# Nanobody design against the MgtE intracellular domain-containing protein

The target is a magnesium transporter MgtE intracellular domain-containing protein from Clostridium.

Target sequence: MAEEKKKEKLLKRNLKTSDLFSFTRIIKKMNMKKELKEIAKDVTGKTEKEKKQALLGLRADLMLLFVENIGNAEQEIYRFLGSLSDKEAQEIADQSPKDTFAMLGEIMDDESFGDFLSTALK

Starting nanobody, numbered sequentially along the chain: EVQLVESGGGVVQPGGSLRLSCAASGFTISRHWMAWYRQAAGIERELIASIFVSGYTRYVDSVKGRFTISRDNSENTMYLQMNSLRAEDTGLYYCARKSLSAGGKDYWGQGTLVTVSS

All structures and binding effects here are computed predictions, and none has been tested experimentally.

## CDR2 around target Asp61

The first design, Val53→Leu in the nanobody's CDR2 loop, is expected to leave affinity about unchanged. Leucine keeps valine's backbone hydrogen bond to target Asp61 and its contact with Leu64, and adds packing against Ala60 and Asp61. However, binder Trp33 and the Ser54 backbone lose hydrogen bonds to Asp61, perhaps cancelling the gain. The starting sequence remains the baseline.

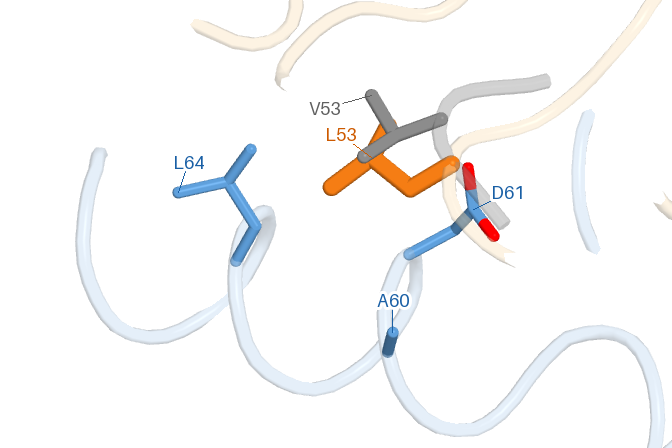
Val53→Leu near target Ala60, Asp61 and Leu64, with the old side chain gray, the new one orange and target residues blue. Dashes in these pictures mark polar contacts in a single prediction; the description keeps to bonds found in a majority of the models.

Next door, Ser54→Thr is predicted to bind much more weakly. Serine hydrogen-bonds to the backbone of target Gly57 and holds Asp61 through both side chain and backbone. Threonine retains a hydroxyl, but its extra methyl may not fit; the variant cannot be placed reliably enough to tell.

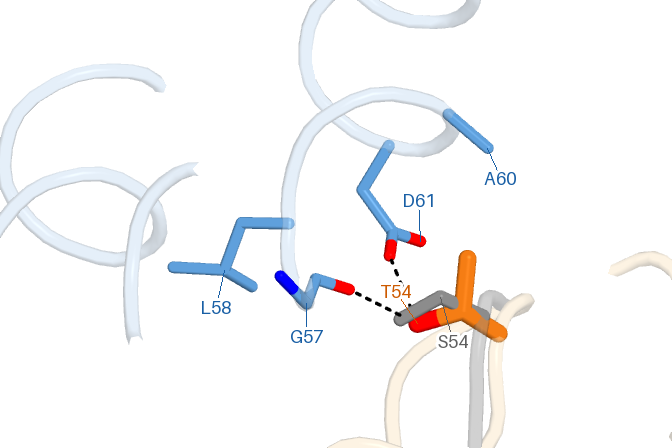
Ser54→Thr beside target Gly57, Leu58, Ala60 and Asp61.

Combining Val53→Phe with Tyr56→Gly is expected to reduce affinity sharply. In the baseline, Tyr56 hydrogen-bonds to target Asp42 and lies against Ala54, Gly57 and Leu58. Glycine removes that side chain, while phenylalanine adds bulk near target Leu64. No dependable binding geometry emerges, and either mutation could be responsible.

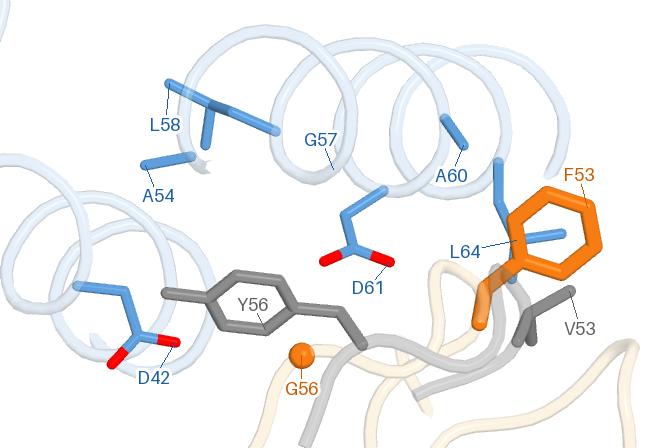
Val53→Phe and Tyr56→Gly with target Asp42, Leu58, Asp61 and Leu64.

With Tyr56→Phe and, in CDR3, Ser101→Thr, predicted affinity stays about level. Phenylalanine gives up the bond to target Asp42 and packs only against Leu58, while threonine preserves serine's hydrogen bond to target Glu68. The tyrosine hydroxyl therefore seems dispensable, at least in this pairing. Neither mutation is kept.

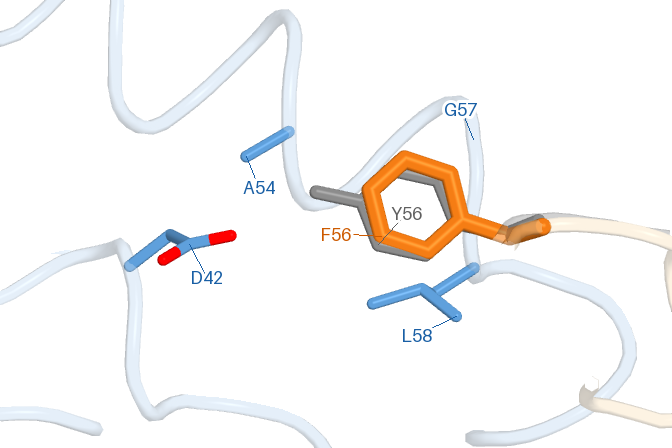
Tyr56→Phe among target Asp42, Ala54, Gly57 and Leu58.

A design carrying Ser54→Asp and Tyr56→Lys is predicted to bind far more weakly. Its position on the target is uncertain, so only the old contacts offer clues. Aspartate would put a negative charge where serine bonds to target Asp61, and lysine, although complementary in charge to target Asp42, lacks tyrosine's flat packing surface. Their effects cannot be separated.

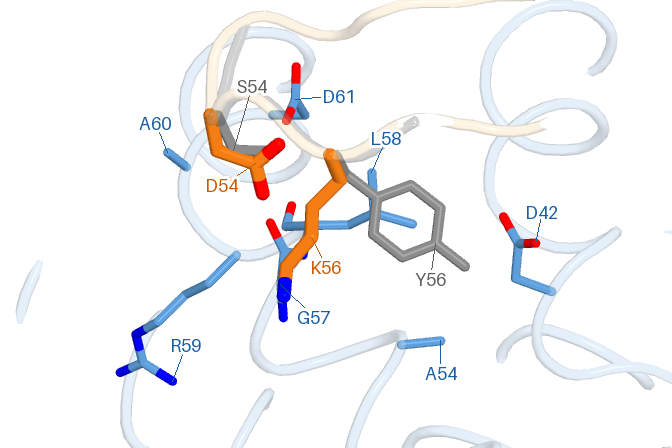
Ser54→Asp and Tyr56→Lys overlaid on the baseline pose, near target Asp42, Gly57, Leu58 and Asp61.

Val53→Arg is expected to reduce affinity. Valine rests against target Leu64, and a long, charged side chain may suit that hydrophobic contact poorly, even with acidic Asp61 nearby. The modeled complex is too uncertain to assign new contacts.

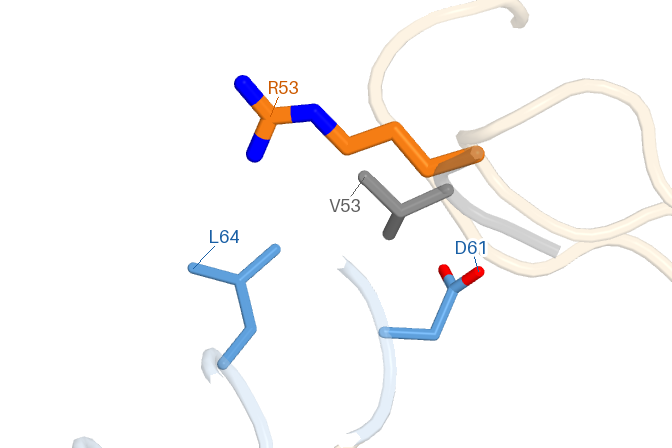
Val53→Arg next to target Asp61 and Leu64.

## CDR3 near target Glu68

Together, Ser101→Ala and Lys105→Arg are expected to enhance affinity. Alanine loses serine's hydrogen bond to target Glu68 and only grazes Glu35, Glu68 and Asn69. Neither lysine nor arginine at binder position 105 makes a lasting target contact. Elsewhere, binder Phe52 gains packing against target Ile39, and binder Arg58 bonds to the Ile39 backbone and escapes the nearby positive charge of target Lys41, although binder Trp33 loses its bond to Asp61. The benefit may thus be indirect, and neither mutation can be credited alone. Both enter the baseline.

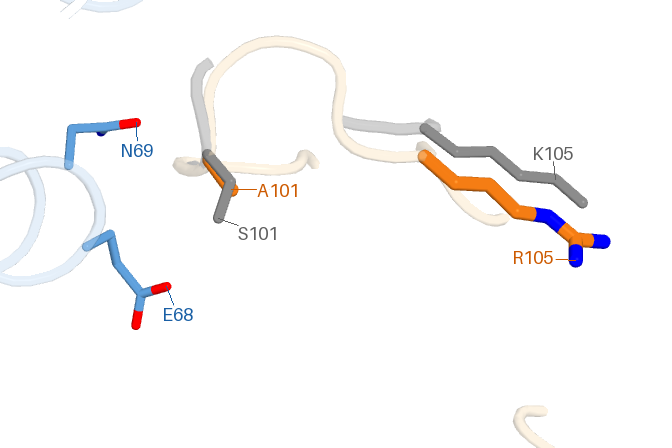
Ser101→Ala and Lys105→Arg, shown with target Glu68 and Asn69.

## CDR2 and its acidic partners

On this baseline, the Val53→Leu design is predicted to bind more weakly. Leucine again adds packing against target Ala60 and Asp61, but binder Ser54 now loses both its side-chain and backbone bonds to Asp61, and binder Arg58 loses its salt bridge to target Glu38. These polar losses plausibly outweigh the added packing, and valine stays.

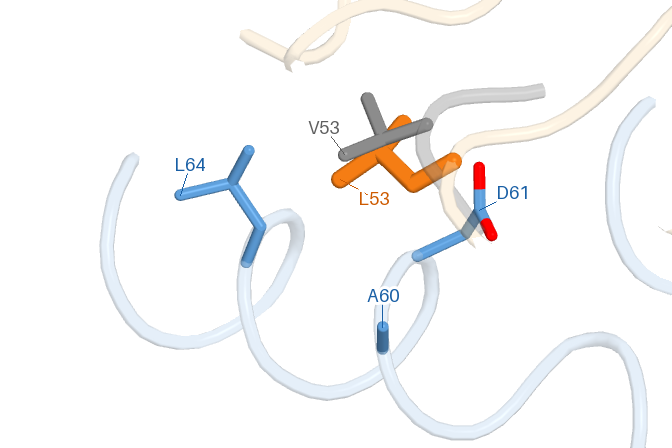
Val53→Leu alongside target Ala60, Asp61 and Leu64.

Arg58→Glu, further along CDR2, is expected to reduce affinity greatly. Arginine forms salt bridges with target Glu38 and Asp42 and hydrogen-bonds to the backbones of Glu38 and Ile39. Glutamate cannot donate those bonds and would face carboxylates of its own charge, which probably explains why no convincing complex is found.

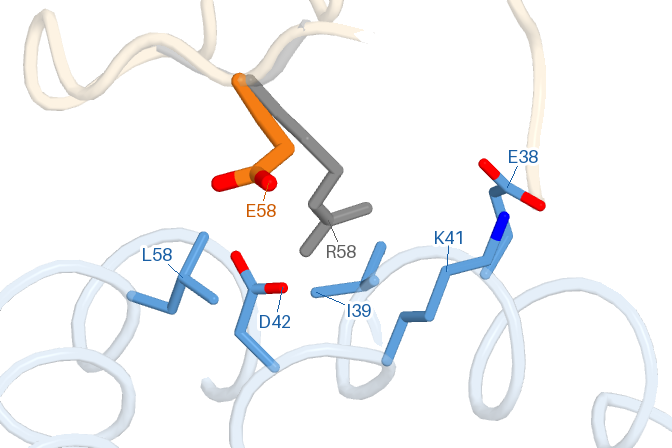
Arg58→Glu superimposed on the baseline pose, with target Glu38, Ile39, Lys41 and Asp42.

## CDR3 between target Leu64 and Glu35

Weaker binding is predicted for Leu100→Gln. Leucine packs against target Leu64, Leu65 and Glu68, whereas glutamine keeps only the backbone hydrogen bond to Asn69. A polar amide appears to be a poor partner for the target's leucines, and new hydrogen bonds from binder Trp33 and Ser99 seem not to compensate.

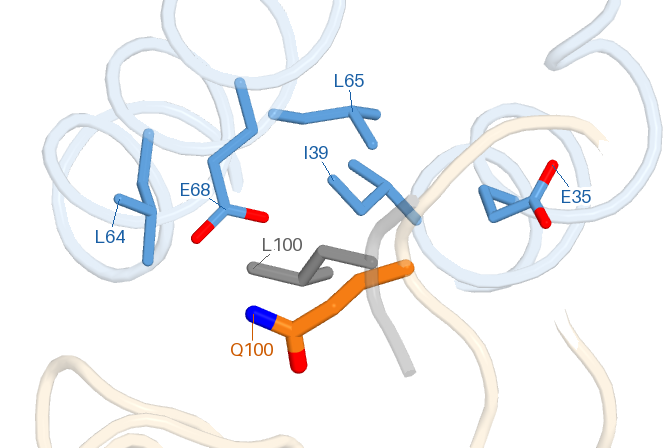
Leu100→Gln near target Leu64, Leu65 and Glu68.

At the same position, Leu100→Pro is expected to reduce affinity. Proline retains the contacts with target Leu64, Glu68 and Asn69 but does not reach Leu65. Binder Val53 also loses its packing against Leu64, and Tyr56 against target Gly57. Nonpolar character alone seems insufficient here, with reach or backbone shape probably mattering too.

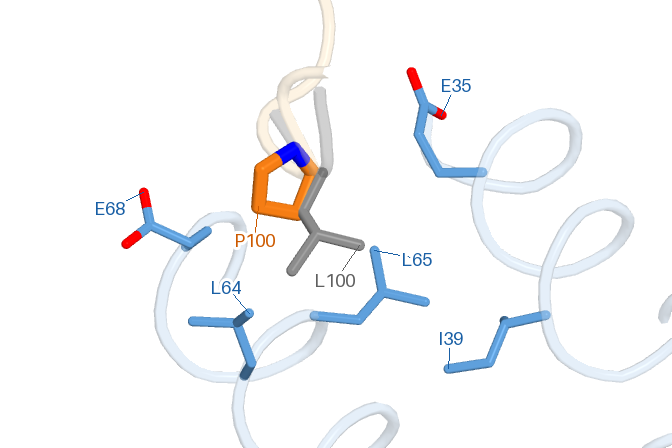
Leu100→Pro with target Leu64, Leu65 and Glu68.

The Ser99→Arg design is predicted to bind more tightly. Serine hardly reaches target Glu35, while arginine forms a salt bridge with it and packs against both Glu35 and Met32. Its length and positive tip appear well matched to an acid beside a hydrophobic residue. Neighboring contacts shift: binder Trp33 leaves target Glu38 for Asp61 and Leu65, and Leu100 releases target Leu65 and Glu68. Arg99 joins the baseline.

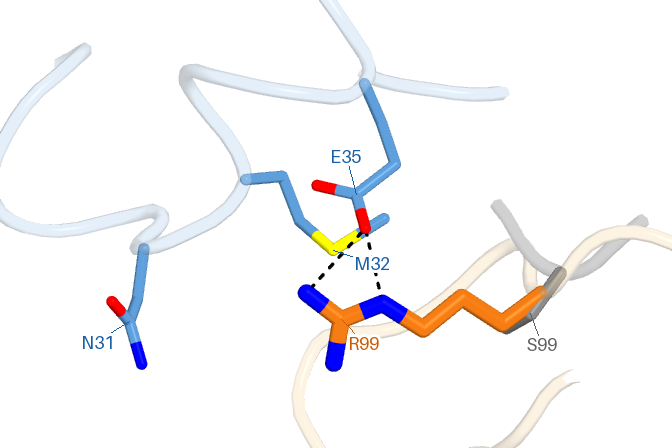
Ser99→Arg beside target Asn31, Met32 and Glu35.

## The surface around target Glu38 and Ile39

In CDR2, Phe52→Met is expected to reduce affinity. The phenyl ring spans target Ile39, Leu58 and Asp61, but methionine contacts only Asp61. Although also hydrophobic, the slender, flexible chain apparently cannot cover the same surface as a ring.

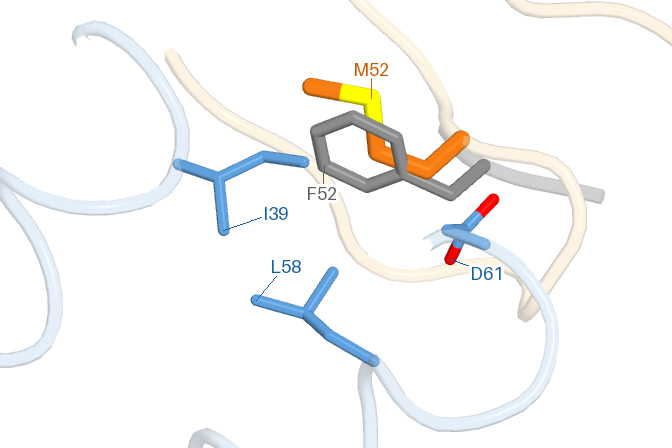
Phe52→Met among target Ile39, Leu58 and Asp61.

Pairing Arg58→Asn with Ala101→Pro gives a design predicted to bind much more weakly. Neutral, shorter asparagine cannot reproduce arginine's salt bridge to target Asp42. Proline could also distort CDR3, where alanine only brushes target Met32, Glu68 and Asn69. With both mutations present and no trustworthy arrangement of the complex, the cause remains open.

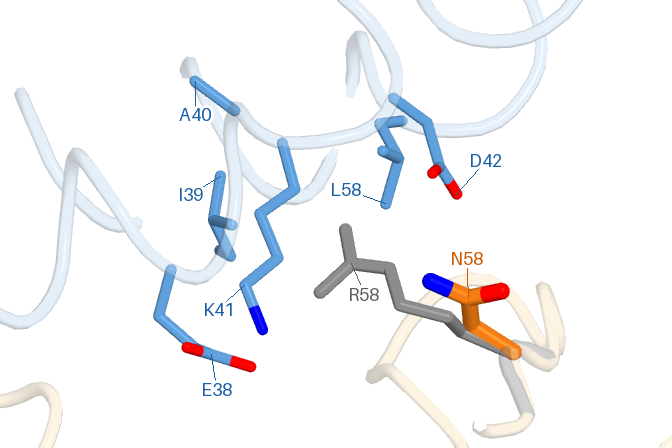
Arg58→Asn overlaid on the baseline pose, near target Glu38, Ile39, Lys41 and Asp42.

Phe52→Tyr makes little difference to predicted affinity. Tyrosine covers target Ile39, Leu58 and Asp61 as phenylalanine does, and its hydroxyl gains no hydrogen bond to the target. Set beside the methionine result, this suggests that the ring is the useful feature. The baseline keeps Phe52.

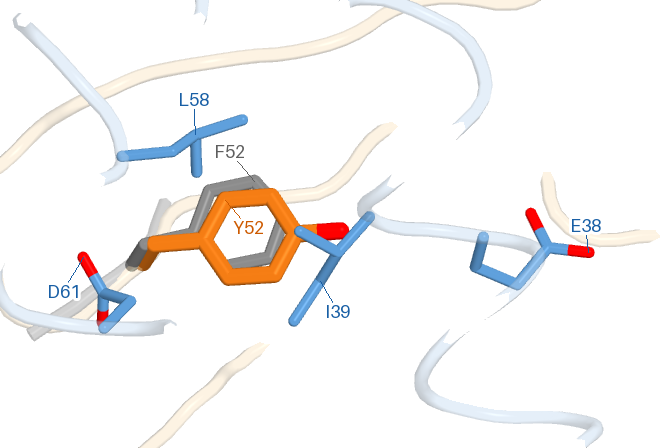
Phe52→Tyr with target Glu38, Ile39, Leu58 and Asp61.

The CDR1 mutation Trp33→Met is expected to reduce affinity. Tryptophan lies against target Ile39, Asp61 and Leu65 and hydrogen-bonds to Asp61, whereas methionine touches only Glu38. Binder Arg99 and Ala102 also lose contact with target Met32, so the broad indole may both fill space and help position CDR3.

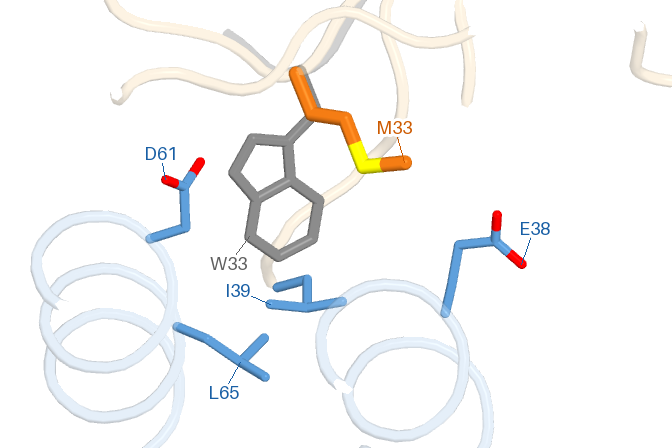
Trp33→Met near target Glu38, Ile39, Asp61 and Leu65.

## CDR3 facing target Glu35 and Glu38

With Lys98→Arg and Arg99→Ala, the nanobody is predicted to bind far more weakly. Lys98 has no persistent target contact, and its replacement gains a salt bridge to target Glu38. Alanine, however, forfeits Arg99's bridge to target Glu35 and its packing against Met32. Given the earlier Ser99→Arg result, that loss is the likelier cause, though this design does not isolate it. An arginine one position away seems to be no substitute.

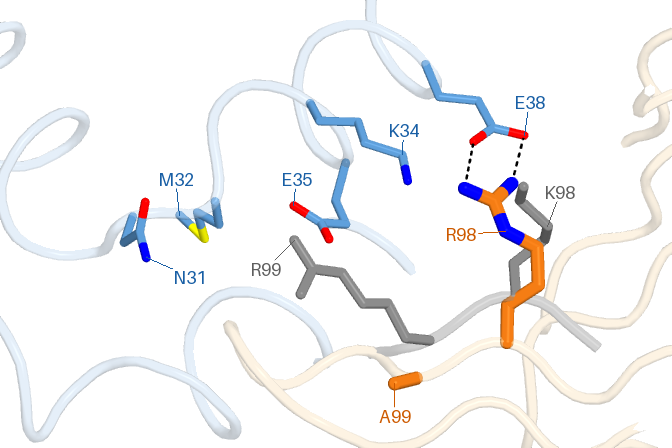
Lys98→Arg and Arg99→Ala beside target Met32, Glu35 and Glu38.

## CDR2 beside target Ala60 and Leu64

Applied to the baseline containing Arg99, Val53→Leu is expected to enhance affinity, and it is kept. Leucine adds contact with target Ala60 while preserving valine's packing against Leu64 and backbone bond to Asp61. Binder Trp33 trades target Asp61 and Leu65 for Glu35 and Glu38. Unlike in the earlier Leu53 designs, binder Ser54 retains all its bonds to Asp61, which may be why the extra packing now helps.

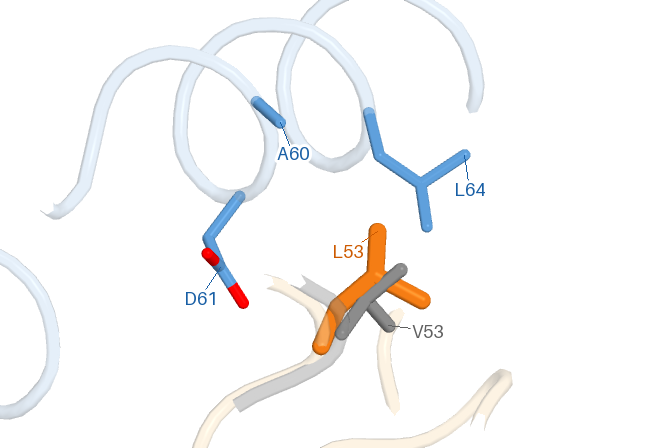
Val53→Leu with target Ala60, Asp61 and Leu64.

## The whole interface

The best design overall carries Val53→Leu, Ser99→Arg, Ser101→Ala and Lys105→Arg. It is predicted to bind much more tightly than the starting nanobody, with moderate confidence in the modeled interface.

Final sequence: EVQLVESGGGVVQPGGSLRLSCAASGFTISRHWMAWYRQAAGIERELIASIFLSGYTRYVDSVKGRFTISRDNSENTMYLQMNSLRAEDTGLYYCARKRLAAGGRDYWGQGTLVTVSS

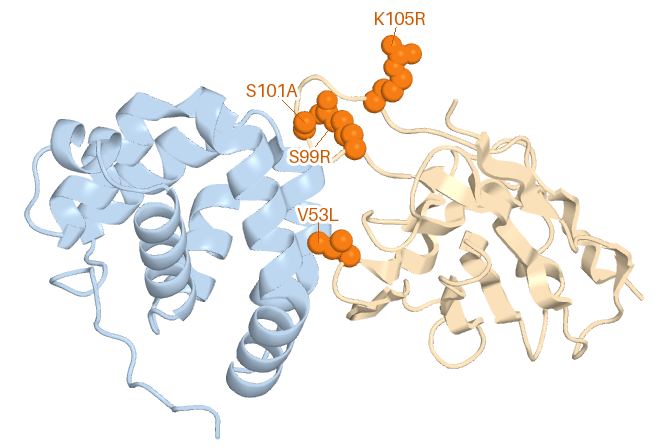
The final complex, with the target pale blue, the binder pale orange and side chains that differ from the start as orange spheres.

Against this target, the predictions favor long, positive side chains placed to meet its acids: binder Arg58 for target Glu38 and Asp42, and binder Arg99 for target Glu35. The target's hydrophobic residues Ile39, Leu58 and Leu64 are best served by tryptophan at binder position 33, aromatic rings at 52 and probably 56, and leucine at 100. Binder position 54 favors a small serine bonded to target Gly57 and Asp61, and leucine at 53 appears useful only when those bonds survive. Position 101 seems not to need a hydrogen bond.

The predictions disfavor a negative charge at binder position 58, threonine and possibly aspartate at 54, arginine at 53, methionine in place of the rings at 33 and 52, and glutamine or proline at 100.